# Mutations in an antibody Fv against ribosome-binding factor A

The target is ribosome-binding factor A from Solirubrobacterales.

Target sequence: MRRVDEAVREVLSDALTGGLKDPRIGFVTVTQVQTSPDLRHAKVFVSVLGDETVRSQTIEGLRSAHGYLQRRVSAQLRIKNTPQLDFFHDDTLDRVERLNALMQDPPEPAA

Starting Fv, numbered sequentially along each chain: VH: EVKLVESGGGLVAPGGSLKLSCAASGFTFSDYDMSWVRQTPEKRLEWVAYITDSGDGTYYPDTVKGRFTISRDNAKNTLYLQMSSLKSEDTAIYYCIRDYYLIDYWGQGTTLTVSS VL: DVLMTQTPLSLPVSLGDQASISCRSSQTLQNGNGNNVVEWYLQKPGQSPKLLIYRASIRLSGVPDRFSGSGSGTDFTLKISRVEAEDLGVYYCFQDYHMPLTFGGGTKLEIK

Predicted structure:
């Protein structure tokens, strides 16, 4: 288990909960952080609540906030070399929600 | 209207100390990270300090680490830069900077001169 | 630290000329999503710097369309299609992808 992954996830989750003022950014959950073995790069997977329009706007807002989020991680972790962050959508929750909807309320057969 | 007004600059001997202030208005100060950027007489721009919106995180480049301290008072909408062990290389105009995604607002600057 | 090298250091022009300013970084400024984390600032005489372009190519609201930014990775360009008197000053490129944040050395746009 990589303690850097969890530390980065915690800083980003805190920053996203209370810190961003971009109206494009909806409800975002950091689902996973994967730091490279050399600790120079970190993939950040996020889940976004909402339809495709909200998701697209949120991902664009996160990309515009990249420098801000990078600075927060650097400032709060106080490590010599902070991994460079890259953001990716994690659609795992969406797939589970679609599956649950089909199982609980199967669509009526189209004629 | 966003306003950032720096003060506290002046002439200081090498090894001396000085504290800069920046008064903020026209936005919710406690929602924004802040920075200081300085401009040398040669017109080079150097980022020198960063503080998170709550004040719980700071970052300094190696050139000033250990000598400069950024702080903020969110109740007074004021950002500070405490500078110590000043060198002639610290002579510059110091700008107070609002930092949200982008460094999007710069104050007018206050001048520090370090001269024997 | 990421070195941002601007060329030229001084760019004399006549009003109405096209101007082109280059910025090269010592490390890639393109993130894993393909975005280039580079900004351009203009400092007019007697003023503080003002943001013109972010993410290498997106003009800030209110910036005239004669300004355009381009480039990718380590090589970036700011172009002014027809220079006006109000465009004179010092242009800086800036990166906030790598810590510490660093600026280019500046390019002075001045009358020939």
């Amino acid at each position: 288990m990589r303690r850097v992954d969890e530390a980065v996830r915690e800083v980003l989750s805190d920053a996203l909960t209370g810190g961003l003022k971009d109206p494009r950014i909806g409800f975002v959950t950091v689902t996973q952080v994967q730091t490279s073995p050399d600790l120079r790069h970190a993939k950040v997977f996020v889940s976004v609540l909402g339809d495709e329009t909200v998701r697209s706007q949120t991902i664009e807002g996160l990309r515009s906030a990249h420098g801000y989020l990078q600075r927060r991680v650097s400032a709060q972790l106080r490590i010599k070399n902070t991994p460079q962050l890259d953001f990716f959508h994690d659609d795992t929750l969406d797939r589970v929600e679609r599956l649950n909807a089909l199982m609980q309320d199967p669509p009526e057969p189209a004629a | 209207e966003v306003k950032l007004v720096e003060s506290g600059g002046g002439l200081v001997a090498p090894g001396g100390s000085l504290k800069l202030s920046c008064a903020a208005s026209g936005f919710t100060f406690s929602d924004y990270d802040m920075s200081w950027v300085r401009q040398t007489p040669e017109k080079r721009l150097e980022w020198v300090a960063y503080i998170t919106d709550s004040g719980d995180g700071t970052y300094y480049p190696d050139t000033v680490k250990g000598r400069f301290t950024i702080s903020r008072d969110n109740a007074k909408n004021t950002l500070y830069l405490q500078m110590s062990s000043l060198k002639s290389e610290d002579t510059a105009i110091y700008y107070c900077i609002r930092d949200y995604y982008l460094i999007d607002y710069w104050g007018q600057g206050t001048t520090l001169t370090v001269s024997s | 630290d990421v070195l941002m090298t601007q060329t030229p250091l001084s760019l004399p022009v006549s009003l109405g000329d096209q101007a082109s300013i280059s910025c090269r970084s010592s490390q890639t400024l393109q993130n894993g999503n393909g975005n280039n984390v580079v900004e351009w600032y203009l400092q007019k005489p007697g003023q503080s710097p003002k943001l013109l372009i972010y993410r290498a190519s997106i003009r800030l609201s209110g910036v005239p369309d004669r300004f355009s930014g381009s480039g990718s990775g380590t090589d970036f360009t700011l172009k002014i299609s027809r220079v006006e008197a109000e465009d004179l000053g010092v242009y800086y490129c800036f990166q906030d992808y790598h810590m510490p944040l660093t600026f280019g050395g500046g390019t002075k746009l001045e009358i020939k």

All structures and effects on binding described here are computed predictions, not measurements.

## VH D31L and VH Y50F

VH Asp31, in CDR-H1, grazes the target's Lys21, while VH Tyr50, in CDR-H2, rests against target Arg71 and Ala75. They become leucine and phenylalanine, respectively. The calculation is about indifferent to the pair, and the starting design remains the incumbent, the best design so far.

VH Leu31 lies against target Lys21 and hydrogen bonds to it through its own backbone. VH Phe50 keeps the old ring's contacts and adds target Arg72, which suggests that the hydroxyl is dispensable.

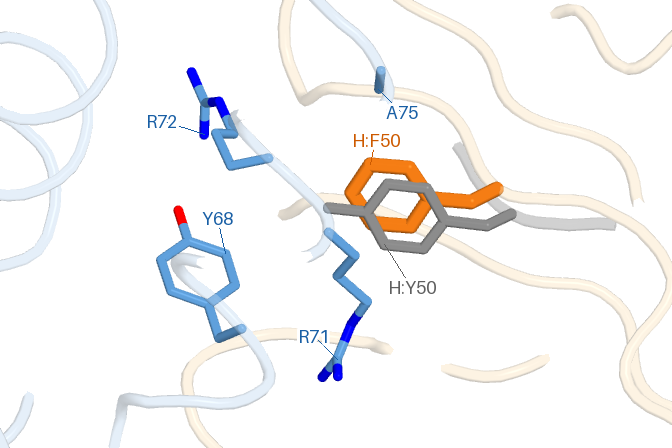
VH Y50F, with the old side chain in gray, the new one in orange, and target Tyr68, Arg71, Arg72 and Ala75 in blue. Each close-up shows one of several predicted models, with close polar atoms joined by dashes; the text follows the consensus of the predictions, so the two can differ.

## VH D33L and VL R55W

Leucine replaces VH Asp33, which touches target Tyr68 and forms a salt bridge with target Arg72. Tryptophan replaces VL Arg55 of CDR-L2, which pairs with target Glu60 and hydrogen bonds to target Ser64. This variant is disfavored by the calculation.

No reliable binding arrangement emerges. The removal of a salt bridge from each chain is a plausible cause, although the two effects cannot be separated.

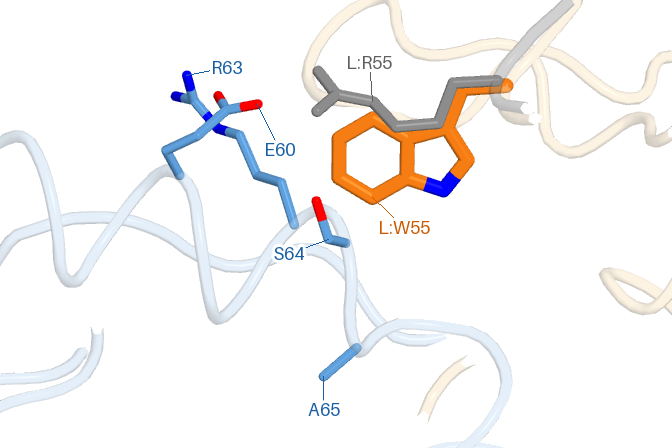
VL R55W, superimposed on the incumbent's pose, with target Glu60, Arg63, Ser64 and Ala65.

## VL V38L

VL Val38, a CDR-L1 residue with no stable target contact, is lengthened to leucine. The change is neither favored nor disfavored, so the incumbent stands. Leucine likewise finds no steady partner on the target. Elsewhere, VH Thr52 loses contact with target Arg72 at no evident cost.

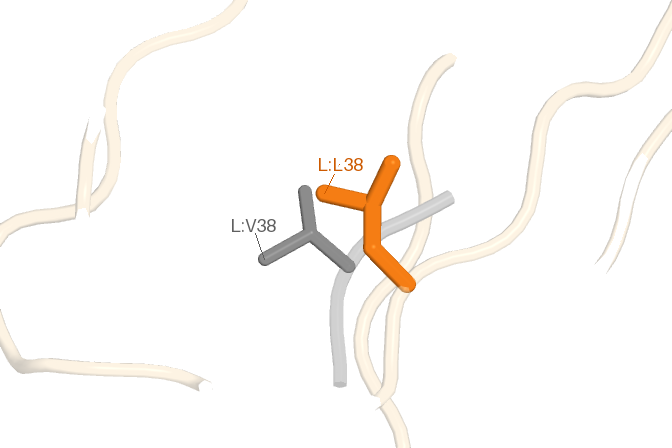
VL V38L, with no target residue near enough to be drawn.

## VH D99N

VH Asp99, in CDR-H3, forms a salt bridge with target Arg71. Asparagine offers nearly the same shape without the charge. The calculation disfavors the exchange and no longer places the Fv with confidence. Because the size hardly changes, the negative charge is probably what matters.

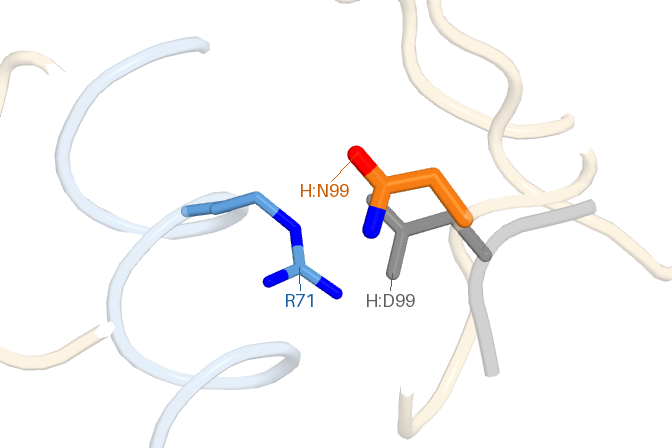
VH D99N beside target Arg71.

## VH G57W and VH Y59E

In CDR-H2, VH Gly57 lightly brushes target Ala75, and VH Tyr59 lies across target Ser74 and Ala75. Changing them to tryptophan and glutamate, respectively, is disfavored.

The resulting complex is too uncertain to interpret. A bulky ring may not fit in place of glycine, or a carboxylate may cover these small helical residues poorly.

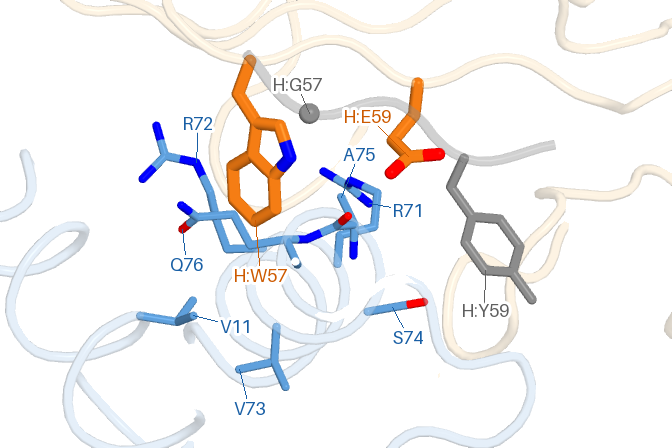
VH G57W and VH Y59E with target Val11 and Arg71 through Gln76.

## VH D56Y

VH Asp56, in CDR-H2, hydrogen bonds to target Gln76 and is changed to tyrosine. The calculation favors this variant, which becomes the incumbent, so subsequent variants carry VH D56Y.

The old hydrogen bond gives way to one between the backbone of VH Tyr56 and target Arg78. Meanwhile, VH Tyr101 trades its contact with target Ser64 for one with target Ile25. Since the new bond uses the main chain, the benefit may come from how the loop sits more than from a specific contact of the ring.

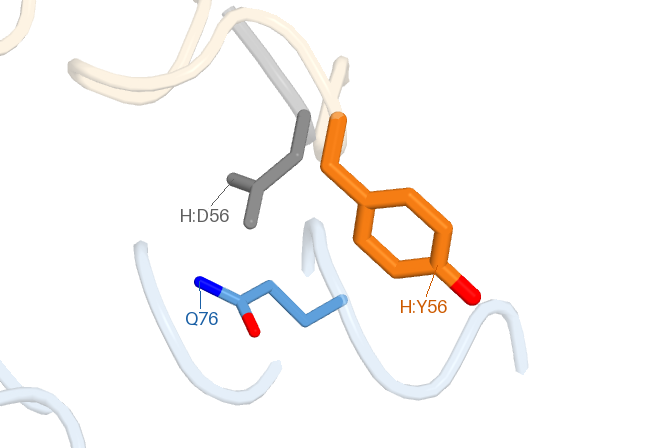
VH D56Y beside target Gln76.

## VH D99N on the VH D56Y background

VH Asp99 still pairs with target Arg71 in the new incumbent, and it is again replaced by asparagine. Here the mutation is strongly disfavored. Once more the Fv has no dependable placement, reinforcing the inference that this position needs its charge.

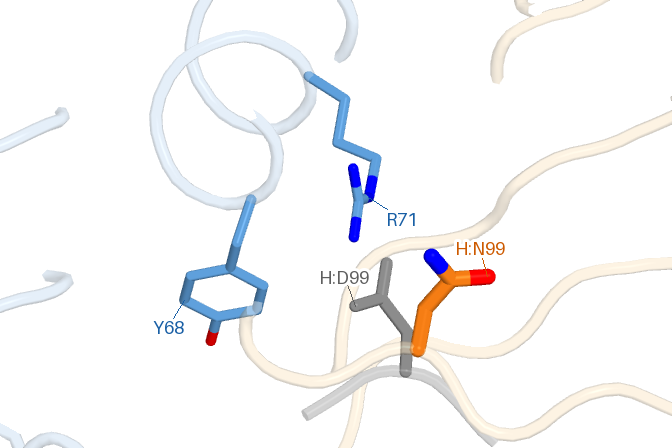
VH D99N, overlaid on the incumbent's pose, with target Tyr68 and Arg71.

## VH Y100K and VL Y54M

Lysine replaces VH Tyr100 of CDR-H3, which presses against target Lys21 and Asp22 and hydrogen bonds to their backbones. Methionine replaces the framework residue VL Tyr54, which only skims target Ser64. The calculation weighs heavily against the pair.

The binding geometry is unresolved. The VH mutation is the likelier cause, since it removes a well-engaged ring and brings positive charge near target Lys21, but it is not tested alone.

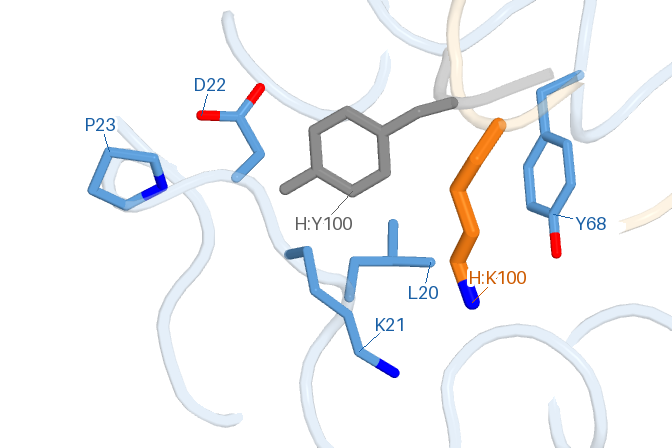
VH Y100K with target Leu20 through Pro23 and Tyr68.

## VH Y101H

VH Tyr101 nestles among the target's Leu20, Asp22, Ile25, Ala65 and Tyr68, and its backbone hydrogen bonds to target Arg71. With histidine in its place, the calculation shows no clear preference, and the incumbent keeps tyrosine.

Histidine loses the contact with target Ile25 and the backbone bond but retains the remaining packing. A smaller aromatic ring apparently fills enough of this site.

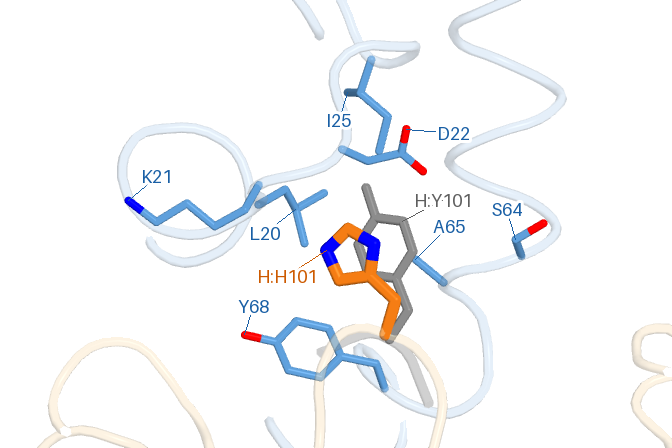
VH Y101H among target residues including Leu20, Asp22, Ile25, Ala65 and Tyr68.

## VH G57N

VH Gly57, now in marginal contact with target Ala75, Gln76 and Arg78, is changed to asparagine. The variant is disfavored by a wide margin and yields no trustworthy complex. Even a modest side chain may crowd the end of the target helix, or the VH loop may need a backbone conformation that glycine adopts most easily.

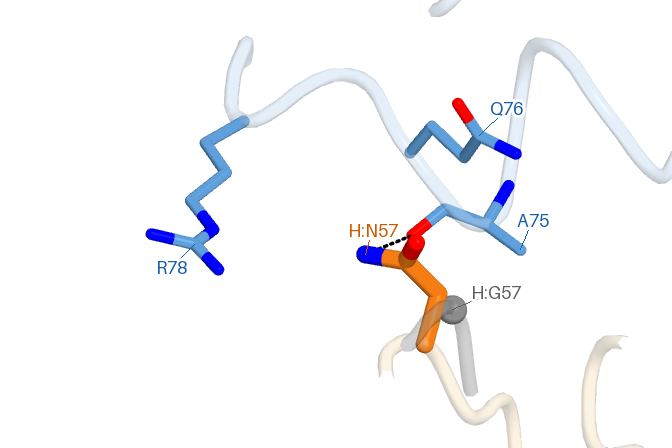
VH G57N near target Ala75, Gln76 and Arg78.

## VH Y50K

The ring of VH Tyr50, which leans on target Arg71 and Ala75, is exchanged for lysine. The calculation strongly disfavors the result, and new contacts cannot be reliably assigned. Given the earlier tolerance of phenylalanine, the likely problems are lost aromatic packing and a positive charge next to target Arg71 and Arg72.

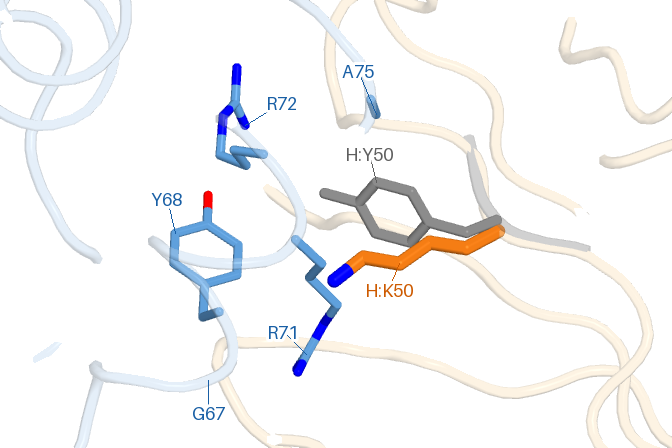
VH Y50K, superimposed on the incumbent's pose, near target Tyr68, Arg71, Arg72 and Ala75.

## VH G57R

Arginine is introduced at VH Gly57, which sits at the fringe of target Ala75, Gln76 and Arg78. This too is sharply disfavored, leaving the Fv's position uncertain. Repulsion from target Arg78 could contribute, but neutral asparagine also fares badly, so the loss of glycine's small size or flexibility is the more general explanation.

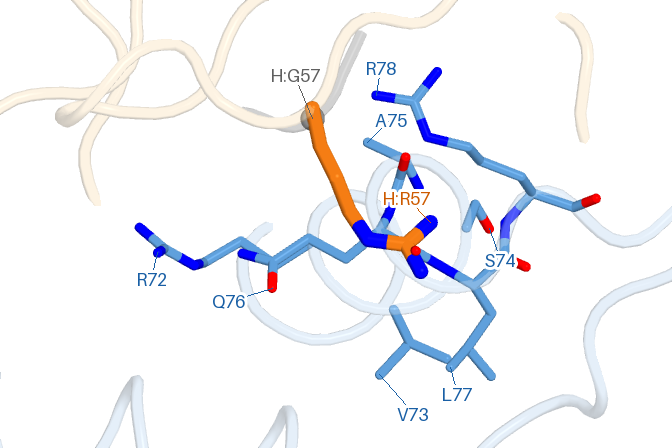
VH G57R, overlaid on the incumbent's pose, with target Arg72 through Arg78.

## VL Y97N and VL L101F

In CDR-L3, VL Tyr97 covers target His66 and Gln84 and hydrogen bonds to the latter through its own backbone, while VL Leu101 just reaches target Arg71. They become asparagine and phenylalanine, respectively. Together they are strongly disfavored by the calculation.

No convincing complex is predicted. Lost ring packing and added bulk near target Arg71 are both possible reasons.

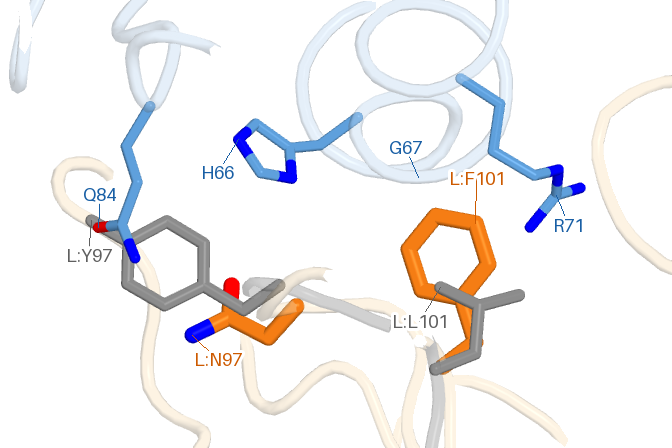
VL Y97N and VL L101F with target His66, Gly67, Arg71 and Gln84.

## VL N35R

VL Asn35, in CDR-L1, lies against target Arg63 and is mutated to arginine. The calculation greatly prefers the incumbent and finds no settled placement for the variant. A long, positively charged side chain would plausibly both crowd and repel target Arg63.

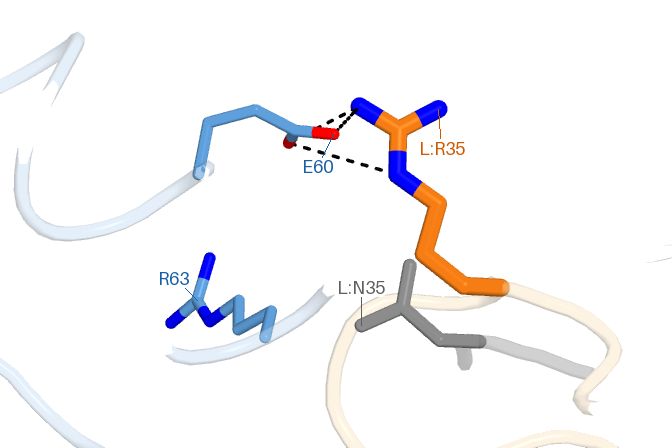
VL N35R near target Glu60 and Arg63.

## VH D99Y

Tyrosine takes the place of VH Asp99, a salt-bridge partner of target Arg71. The mutation is heavily disfavored, and the predicted complex is unreliable. Although aromatic rings can stack on arginine, tyrosine resembles asparagine in lacking the negative charge that this position appears to require.

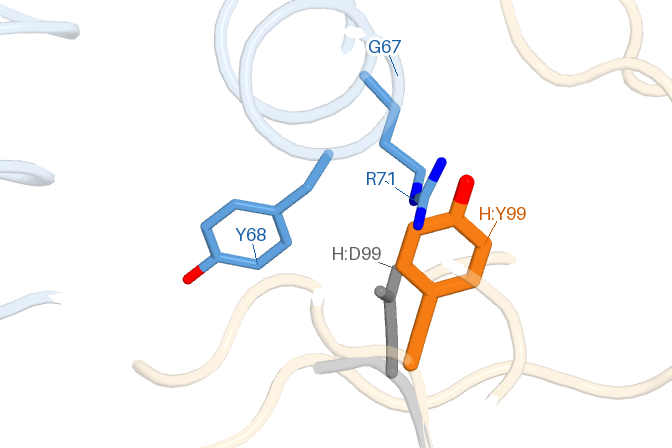
VH D99Y, superimposed on the incumbent's pose, with target Gly67, Tyr68 and Arg71.

## VL N31S and VL V38L

Serine replaces VL Asn31, which has only glancing contact with target His66 and Asp86. Leucine again replaces VL Val38, which has no lasting target contact. The pair is strongly favored by the calculation, and both mutations join VH D56Y in the incumbent.

Neither new side chain engages the target more than its predecessor, but their CDR-L1 neighbors do. The backbone of VL Asn33 now hydrogen bonds to target Arg63, VL Asn35 bonds to that arginine's backbone, and VL Val37 meets target His66. The loop seems to seat more closely against the helix. VL V38L alone makes little difference in the starting design, so the gain may depend on serine or on the combination.

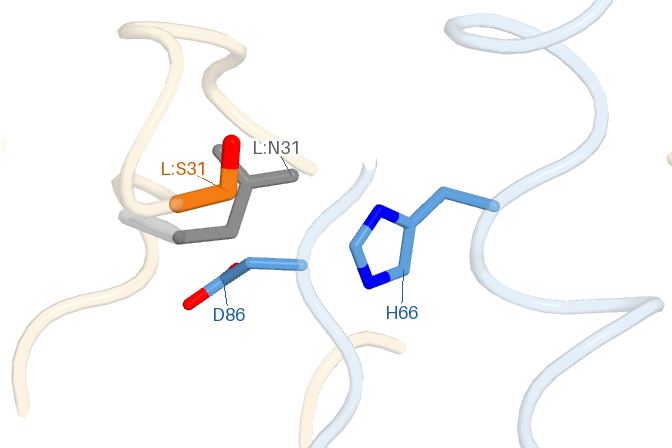
VL N31S near target His66 and Asp86.

## VH D53T and VL G32L

VH Asp53, in CDR-H2, forms a salt bridge with target Arg72, and the backbone of VL Gly32 hydrogen bonds to target Asp86. They become threonine and leucine, respectively. The calculation strongly disfavors this variant.

VH Thr53 scarcely reaches target Arg72, whereas VL Leu32 keeps the backbone bond and adds packing against target Asp86 and Phe88. The lost salt bridge may outweigh the added packing, though a cost from replacing glycine cannot be excluded.

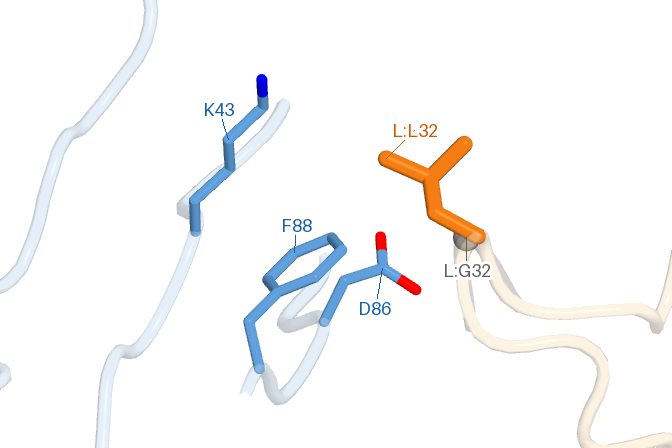
VL G32L with target Lys43, Asp86 and Phe88.

## The design with VH D56Y, VL N31S and VL V38L

The best design overall carries these three mutations and is strongly favored over the starting Fv by the calculation.

Final sequence: VH: EVKLVESGGGLVAPGGSLKLSCAASGFTFSDYDMSWVRQTPEKRLEWVAYITDSGYGTYYPDTVKGRFTISRDNAKNTLYLQMSSLKSEDTAIYYCIRDYYLIDYWGQGTTLTVSS VL: DVLMTQTPLSLPVSLGDQASISCRSSQTLQSGNGNNVLEWYLQKPGQSPKLLIYRASIRLSGVPDRFSGSGSGTDFTLKISRVEAEDLGVYYCFQDYHMPLTFGGGTKLEIK

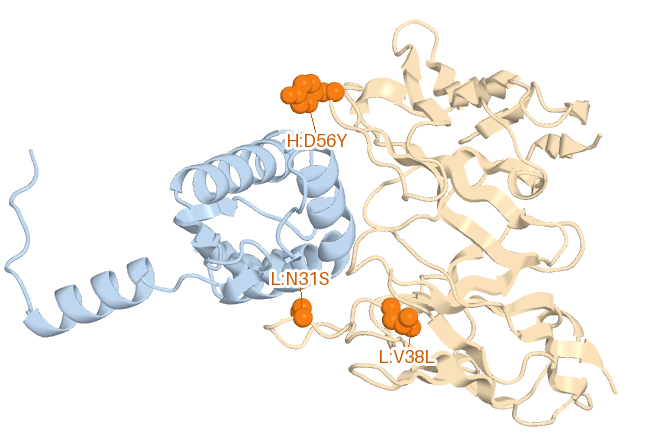
The whole final complex, with the target in pale blue, the Fv in pale orange, and side chains that differ from the start as orange spheres.

## What the predictions favor against this target

The predictions favor acidic side chains facing the target's helical Arg71 and Arg72. VH Asp99 and VL Asp96 pair with the former, and VH Asp33 and Asp53 with the latter. The evidence is clearest for VH Asp99, the only one of these mutated alone. VL Arg55 supplies the opposite charge for target Glu60.

Around these charges, the predicted interface relies on aromatic rings: VH Tyr50 and Tyr59 along the target helix, VH Tyr100 and Tyr101 against the target loop around Lys21, and VL Tyr97 on target His66 and Gln84. Phenylalanine at VH 50 and histidine at VH 101 appear tolerated, whereas every variant that removes one of these rings is disfavored, usually alongside a second mutation.

The predicted gains come with tyrosine at VH 56 and with serine at VL 31 together with leucine at VL 38, apparently through better seating of the loops. The predictions argue against neutralizing the aspartates that face the target's Arg71 and Arg72, replacing VH Gly57, or adding positive charge at VH 50 or VL 35, where the target already presents arginines.